# Reading a nanobody interface on the ribonuclease P protein

The target is the protein component of ribonuclease P from Fusibacter, part of the enzyme that trims precursor tRNA.

Target sequence: MTFESLKKPSEFSKVYKRGKSFADKNIVVYYMPNHLNITRIGFSISKKVGNSVVRNRTRRLIRESFRTTFEGFDGYDLIFVARVRSNQADYHEIKRSLKYIFKRINIS

Starting nanobody: QVQLQESGGGLVQAGGSLRLSCAASGTDFKFSNTGWYRQAPGKERELVASIDPFGDTNYADSVKGRFTISRDNAKNTVYLQMNSLKPEDTAVYYCAVEDLIRIALGNGVDYWGQGTQVTVSS

The two are predicted to dock like this:
């Protein structure tokens, strides 16, 4: 699965304000149609999750779980927000969180 | 520009209560991680309570059961209800916000209020 990054403030603001969201204890997913034939993703990982090493690890776990697990989200902008509890989660817990969240939002 | 205005501090006797307020402009608490911090003289600033956009709260052990953080999204205001106050709670209390959009852009700078003094006398 391939995807691009959200980069501009307006892109993030649009998804947060106009999109929908769903959360479990580890992750919030905000999502919105982008009217493009691609997937774009972004990450919001608070300093409360941990230092830069912890935050980079958390980003990598979410990114890889999404990349290896899901298909069929072309035409959507997605933002992954790591909640504080996610600093205690391993790869398997993060993957479980994403599977649960995406089953519930059912956008494909 | 993000601006945070704290209010509700003051002098109170031990066992008493205070309610701190933090009103924001230039950021939306609905899409922010928000918290109260305190700093006593000669001490490092410490997290007291935090609330995320979905209402998940965290508290320092020293205040659990006595302090409650809450948010009113319509007023864009965060509160700290402080009950059963002790002299050890004496500090300057700061509101801080971490905007999710700025975090996503790599500019995860916290914005801080000016602080409000809480003094608990025995």
């Amino acid at each position: 699965m391939t995807f691009e990054s959200l980069k501009k403030p307006s892109e993030f603001s649009k998804v947060y304000k106009r999109g929908k969201s769903f959360a479990d204890k580890n992750i919030v997913v905000y999502y919105m149609p982008n009217h493009l034939n691609i997937t774009r993703i972004g990450f919001s990982i608070s300093k409360k999750v941990g230092n830069s090493v912890v935050r980079n690890r958390t980003r990598r776990l979410i990114r890889e779980s999404f990349r290896t697990t899901f298909e069929g989200f072309d035409g959507y902008d997605l933002i992954f927000v790591a909640r504080v509890r996610s600093n205690q989660a391993d790869y398997h817990e993060i993957k479980r969180s994403l599977k649960y969240i995406f089953k519930r939002i059912n956008i494909s | 520009q993000v601006q945070l205005q704290e209010s509700g501090g003051g002098l109170v006797q031990a066992g008493g209560s205070l309610r701190l307020s933090c009103a924001a402009s230039g950021t939306d608490f609905k899409f922010s991680n928000t918290g109260w911090y305190r700093q006593a003289p000669g001490k490092e600033r410490e997290l007291v309570a935090s609330i995320d956009p979905f209402g998940d709260t965290n508290y320092a052990d020293s205040v659990k059961g006595r302090f409650t953080i809450s948010r009113d999204n319509a007023k864009n205001t965060v509160y700290l209800q402080m009950n059963s106050l002790k002299p050890e709670d004496t500090a300057v209390y700061y509101c801080a916000v971490e905007d999710l959009i700025r975090i996503a852009l790599g500019n995860g700078v916290d914005y801080w209020g000016q602080g409000t003094q809480v003094t608990v006398s025995s």

The target's site includes a helical patch (P9, F12, S13, Y16, K17), strand residues (V28, Y30, F43, S44, V81) and the adjoining I45 and S46. Basic K7, K8, K47, K48 and R83 lie around them. Numbering runs sequentially along each chain, without an antibody scheme.

All structures and outcomes here come from computer prediction, with no experiment behind them. Each mutant carries replacements in the nanobody and is compared with the baseline, the best design so far.

## CDR2 and the CDR3 loop

Problem: Binder D52 forms a salt bridge with target R83, while binder L100 rests on target Y16 and hydrogen-bonds through its backbone to S44. What do D52A and L100Y do?

Solution: Predicted affinity falls sharply, and the mutant cannot be placed reliably. The missing charge, the bulkier ring or both may be responsible.

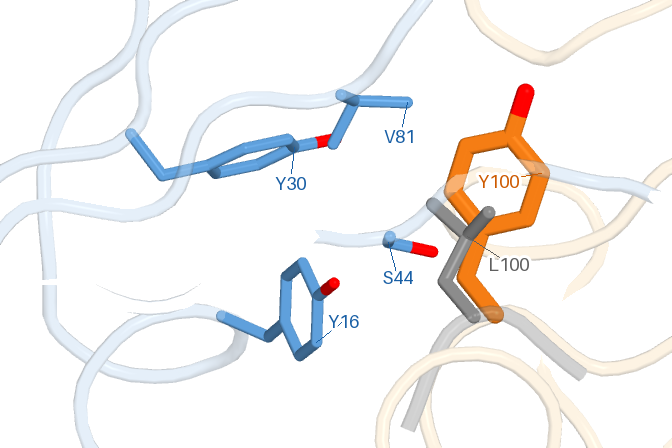
L100Y near target Y16, Y30, S44 and V81, with the old side chain gray, the new one orange and target residues blue, as in the other close-ups. In every panel, a dashed line is a polar contact in that particular model; the text goes by what most predictions agree on, which may be fewer bonds.

Problem: In CDR3, A104 sits against target F12 and S44, and V109 grazes target K47. How does A104K with V109G fare?

Solution: It is predicted to bind more weakly, and its position is uncertain. Lysine may fit poorly on this basic surface, or glycine may loosen the loop.

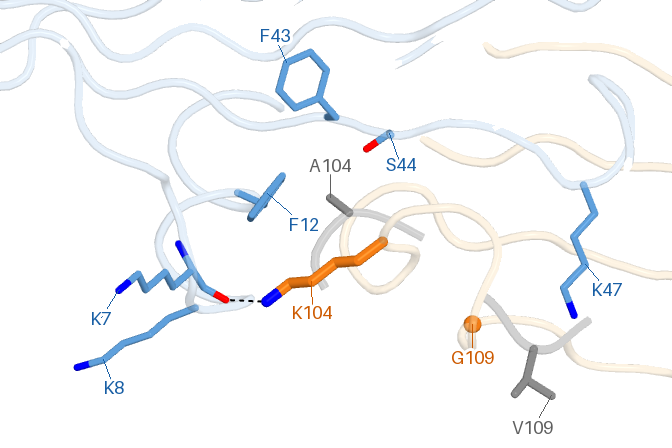
A104K and V109G with target K7, K8, F12, F43, S44 and K47.

Problem: In CDR3, L105 covers target P9 and F12, while D110 has no consistent partner. What follows from L105V and D110S?

Solution: Predicted affinity is about level, so the baseline stays. V105 reaches the same residues and S110 remains free, suggesting that a smaller hydrophobic group suffices at 105.

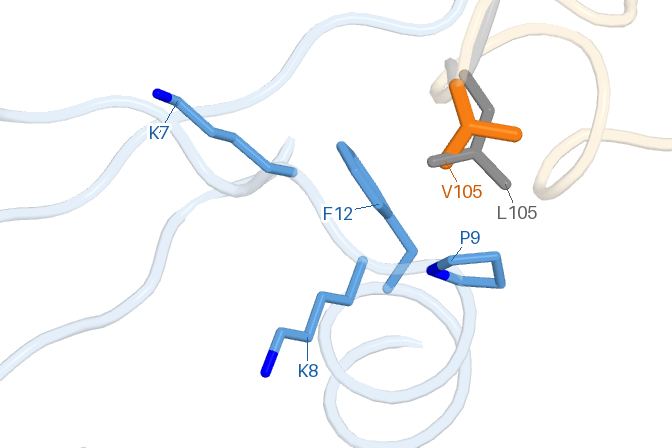
L105V beside target K7, K8, P9 and F12.

Problem: D56 in CDR2 only brushes target R83. What if D56A accompanies L105I, again over target P9 and F12?

Solution: Predicted binding hardly changes, and neither is kept. Both positions retain their contacts, though binder I103 loses target S46. Position 105 seems tolerant of different aliphatic shapes.

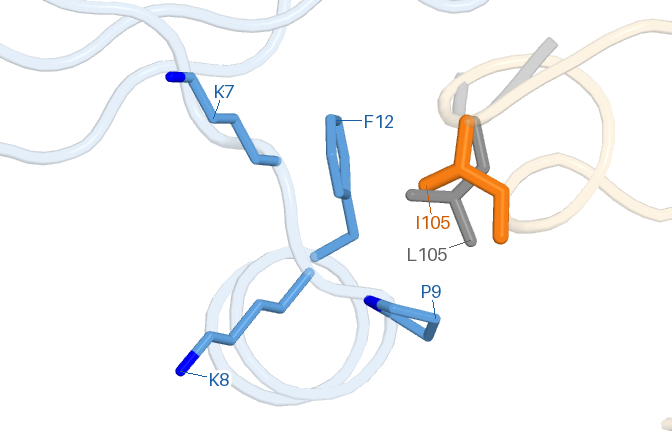
L105I beside target K7, K8, P9 and F12.

Problem: I103 in CDR3 lies along target S44, I45 and S46. What does I103V do alone?

Solution: The mutant is predicted to bind more tightly and becomes the baseline. V103 keeps target S44 and I45 but leaves S46, and binder D110 gains a salt bridge to target K48. Binder L100 loses target Y16, and binder I101 loses F12 and S13. The shorter side chain may let the loop settle differently.

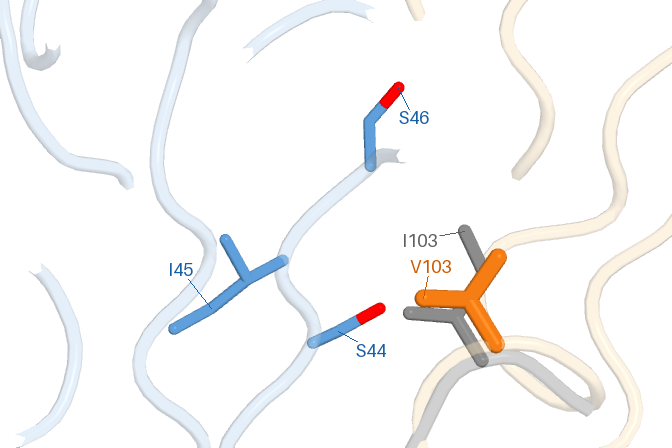
I103V against target S44, I45 and S46.

Problem: Binder D110 now pairs with target K48. How does the neutral amide of D110N compare?

Solution: Predicted affinity falls, so aspartate stays. N110 scarcely reaches target K48, and binder N33 loses its hydrogen bond to target S46. The charge probably matters now that it has a partner, unlike when serine was tried.

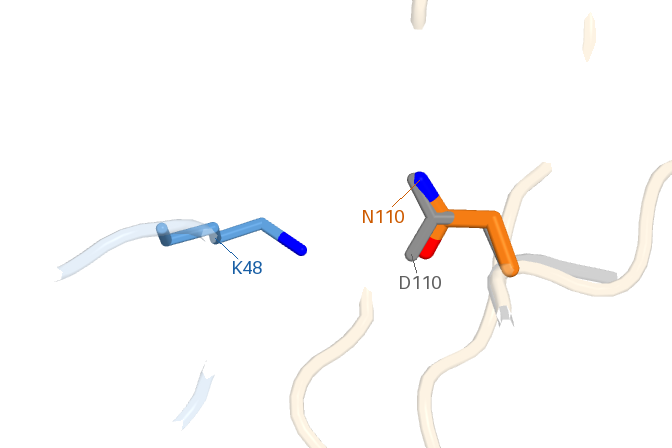
D110N beside target K48.

## The aromatic patch and neighboring strands

Problem: F31 in CDR1 contacts target Y16, K17 and Y30, while binder A104 meets target F12 and S44. What comes of F31V and A104H?

Solution: The predicted loss is large, and both are discarded. V31 retains only target Y16. H104 keeps target F12 and hydrogen-bonds to the K7 backbone but leaves S44, while binder N33 and E98 lose hydrogen bonds to target S46 and K47. Reduced aromatic coverage or crowding at 104 could explain this.

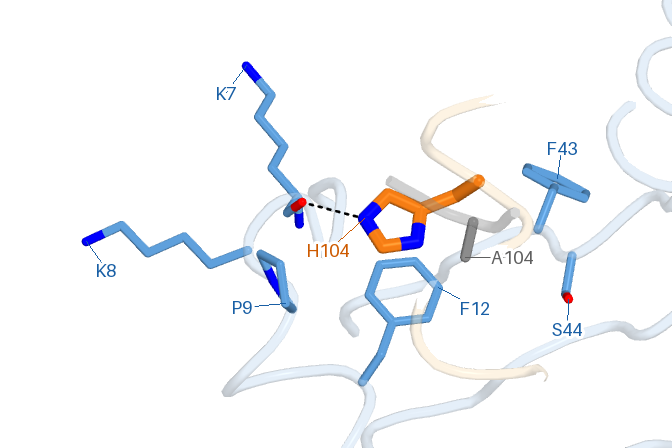
A104H among target K7, K8, P9, F12, F43 and S44.

Problem: P53 in CDR2 skims target Y30. Binder L100 touches target S46 and keeps its backbone bond to S44. What happens with P53M and L100M?

Solution: Predicted affinity rises, and both enter the baseline. M53 lies against target Y16 and Y30, while M100 keeps its contacts and also packs against S44. Binder F54 gains target V81, and binder D56 takes over the R83 salt bridge from D52. Flexible methionines plausibly fill the surface better, though their contributions cannot be separated.

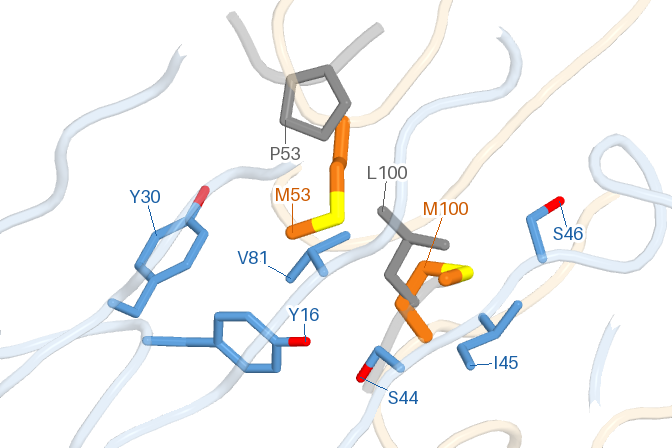
P53M and L100M with target Y16, Y30, S44, I45, S46 and V81.

Problem: N33 in CDR1 hydrogen-bonds to target S46, and binder D110 now bridges to target K47. What do N33T and D110W do?

Solution: The mutant is predicted to bind far more weakly and is dropped. T33 rests against target K48, and W110 only grazes K47 and K48. A new hydrogen bond from binder S50 to target K48 apparently cannot offset the lost polar pairings.

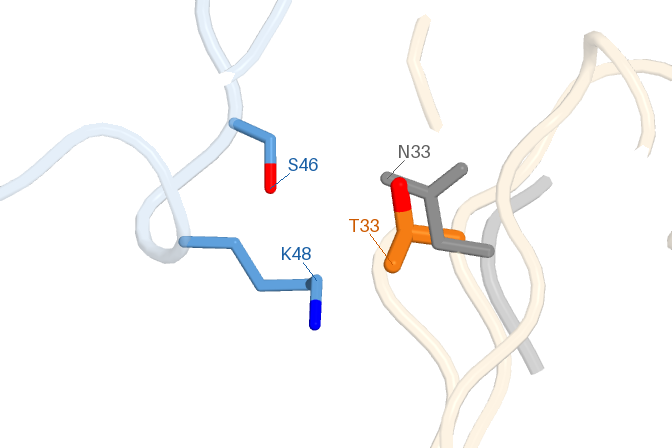
N33T near target S46 and K48.

Problem: Binder M100 lies along target S44 and S46, and binder I101 spans target P9, F12, S13 and Y16. How do M100L and I101F fare?

Solution: Predicted affinity drops steeply, with no dependable binding geometry, so the baseline stands. Leucine served at 100 in earlier baselines, which points toward an oversized F101, but this pair cannot prove it.

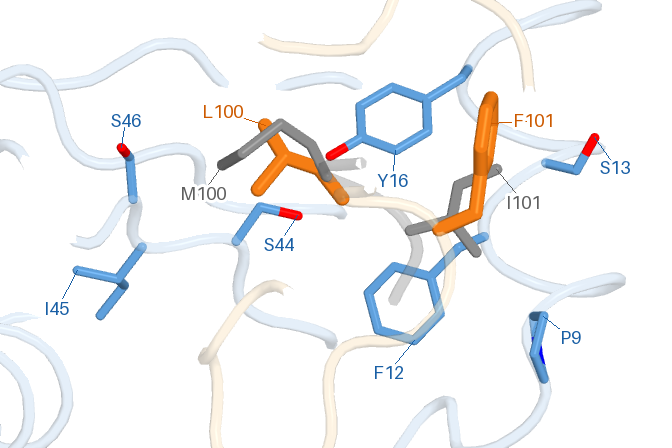
M100L and I101F with target P9, F12, S13, Y16, S44, I45 and S46.

## The basic rim and target S46

Problem: D28 in CDR1 just reaches target K17, and binder D56 pairs with target R83. What is the effect of D28W and D56Q?

Solution: A large predicted loss rules out the pair. W28 contacts target S13 and K17, but Q56 forms no salt bridge, and binder M53 and I101 lose hydrophobic contacts. Since D56A was tolerated before that bridge formed, any need for an acid here probably depends on context. Tryptophan may also disturb the fit.

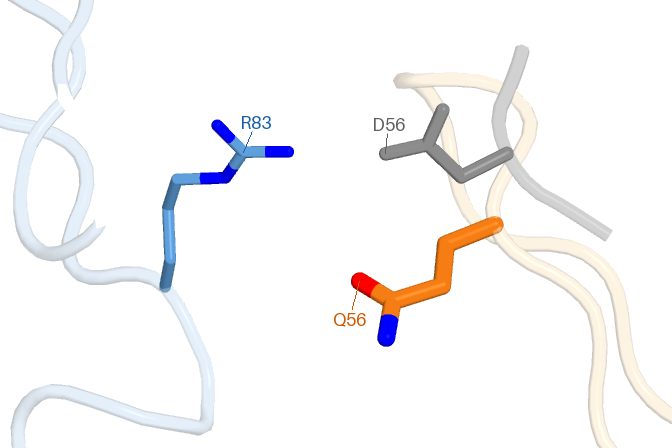
D56Q beside target R83.

Problem: E98 in CDR3 hydrogen-bonds to target S46 and the K47 backbone. Binder L105 now contacts target K7, K8, P9 and F12. What do E98Q and L105Q bring?

Solution: Binding is predicted to be much weaker, and neither is retained. Q98 touches target S46 without either hydrogen bond, and Q105 keeps only P9 and F12. The amides may poorly replace a charged acceptor and a hydrophobic cover.

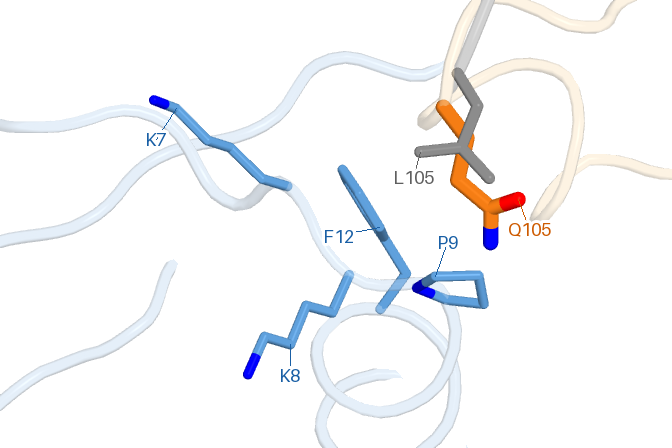
L105Q beside target K7, K8, P9 and F12.

Problem: Binder N33 and E98 both hydrogen-bond to target S46. What happens when N33Q lengthens one and E98N shortens and neutralizes the other?

Solution: Predicted affinity falls a long way, leaving the baseline in place. Q33 lies against target K48, and N98 makes only glancing contact with S46 and K47. These hydrogen bonds seem to require suitable reach as well as polarity.

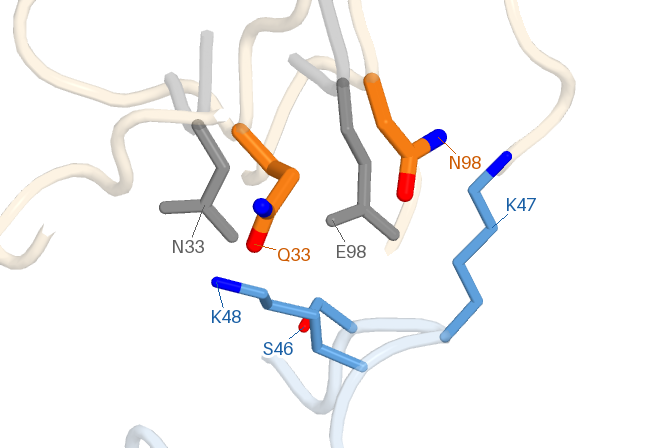
N33Q and E98N near target S46, K47 and K48.

Problem: Binder E98 bonds to target S46 and K47, and binder D110 pairs with K47. What results from E98P and D110P?

Solution: The predicted loss is severe, no trustworthy complex emerges, and the mutant is set aside. Both carboxylates disappear, and prolines may also distort the base of CDR3.

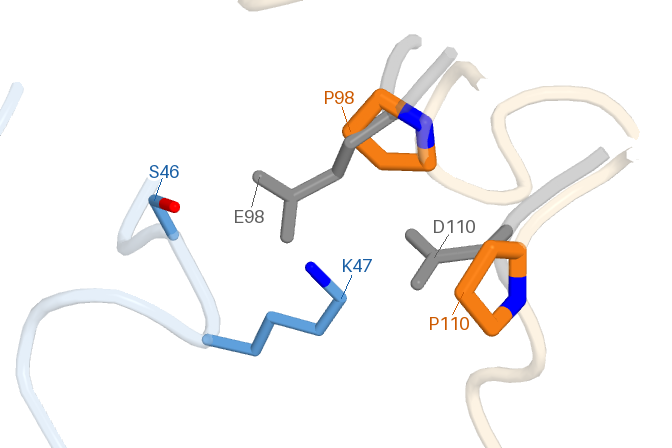
E98P and D110P near target S46 and K47, with the mutant laid onto the baseline's pose.

## The edges of the binding loops

Problem: Neither K30 in CDR1 nor V109 in CDR3 has a stable target contact. What do K30R and V109E do?

Solution: There is a predicted gain, and both join the baseline. R30 lies against target K17 despite their like charges, and E109 lightly touches target K47. Added packing or an extra acid near the basic rim may help, but these contacts do not clearly explain the result.

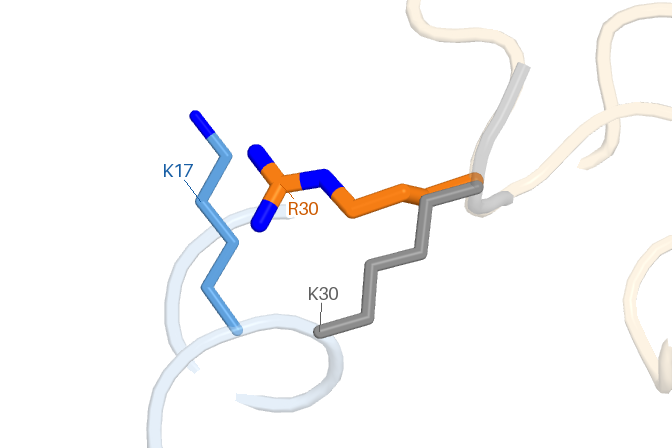
K30R beside target K17.

Problem: F29 in CDR1 makes no lasting contact with the target. How does F29L fare?

Solution: Predicted affinity is essentially unchanged, and phenylalanine stays. L29 also remains off the interface, which likely explains the tolerance.

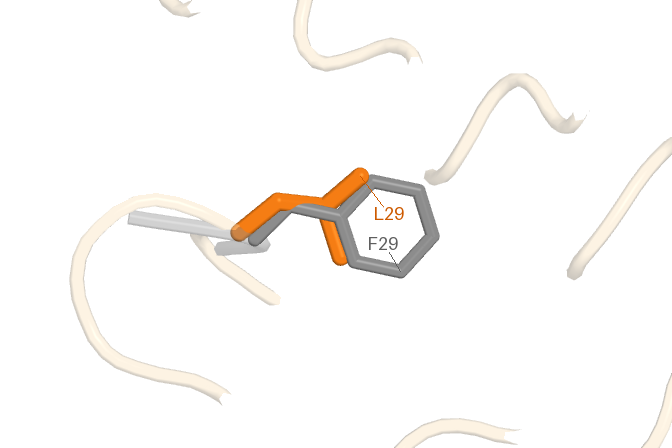
F29L, with no target residue near enough to be drawn.

Problem: Binder D52 now grazes target K48, while binder D110 bridges to target K47. What follows from D52V and D110L?

Solution: The mutant is predicted to bind more weakly and is not kept. V52 still grazes target K48, but L110 has no steady partner, and binder F54, M100 and L105 lose target V81, I45 and K7, respectively. The missing salt bridge is a likely contributor, consistent with D110N.

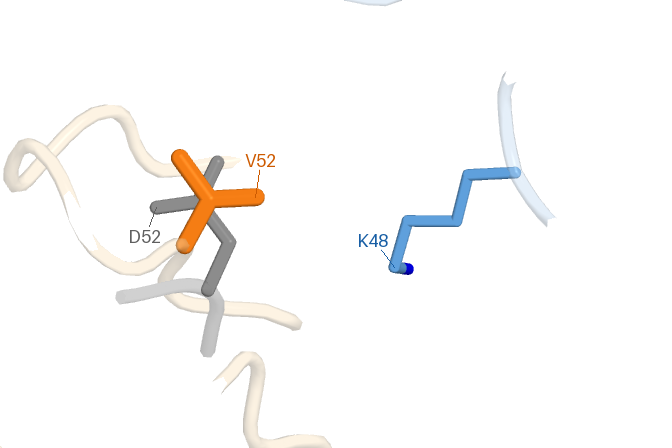
D52V beside target K48.

## What this target wants

The best design carries K30R, P53M, L100M, I103V and V109E. It has a confidently modelled interface and is predicted to bind far more tightly than the start.

Final nanobody: QVQLQESGGGLVQAGGSLRLSCAASGTDFRFSNTGWYRQAPGKERELVASIDMFGDTNYADSVKGRFTISRDNAKNTVYLQMNSLKPEDTAVYYCAVEDMIRVALGNGEDYWGQGTQVTVSS

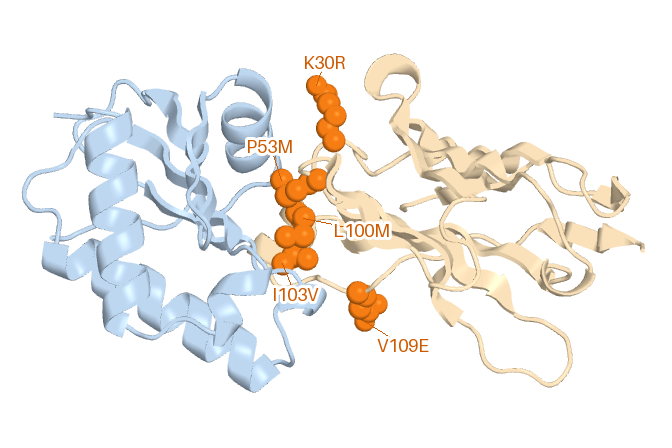
The whole final complex, with the target pale blue, the binder pale orange and side chains that differ from the start shown as orange spheres.

The predictions favor hydrophobic coverage of the target's helix and strands. Binder F31 and M53 meet target Y16, while binder M53 and F54 cover target Y30. Binder M100 and V103 follow target S44 and I45, with valine preferred over isoleucine at 103. Binder I101, a small A104 and an aliphatic residue at 105 surround target F12.

They also favor well-placed polar groups: binder N33 and E98 hydrogen-bonding to target S46, the backbone of binder 100 bonding to target S44, and an acid at binder 110 facing target K47 or K48. Binder R30 and E109 are favored as a pair.

The predictions argue against removing engaged acids, changing the reach of 33 or 98, shrinking F31, placing rings at 100 or 101, enlarging 104 or putting prolines at the base of CDR3. Most of these cautions come from paired replacements, so only the preferences for V103 and D110 rest on single changes.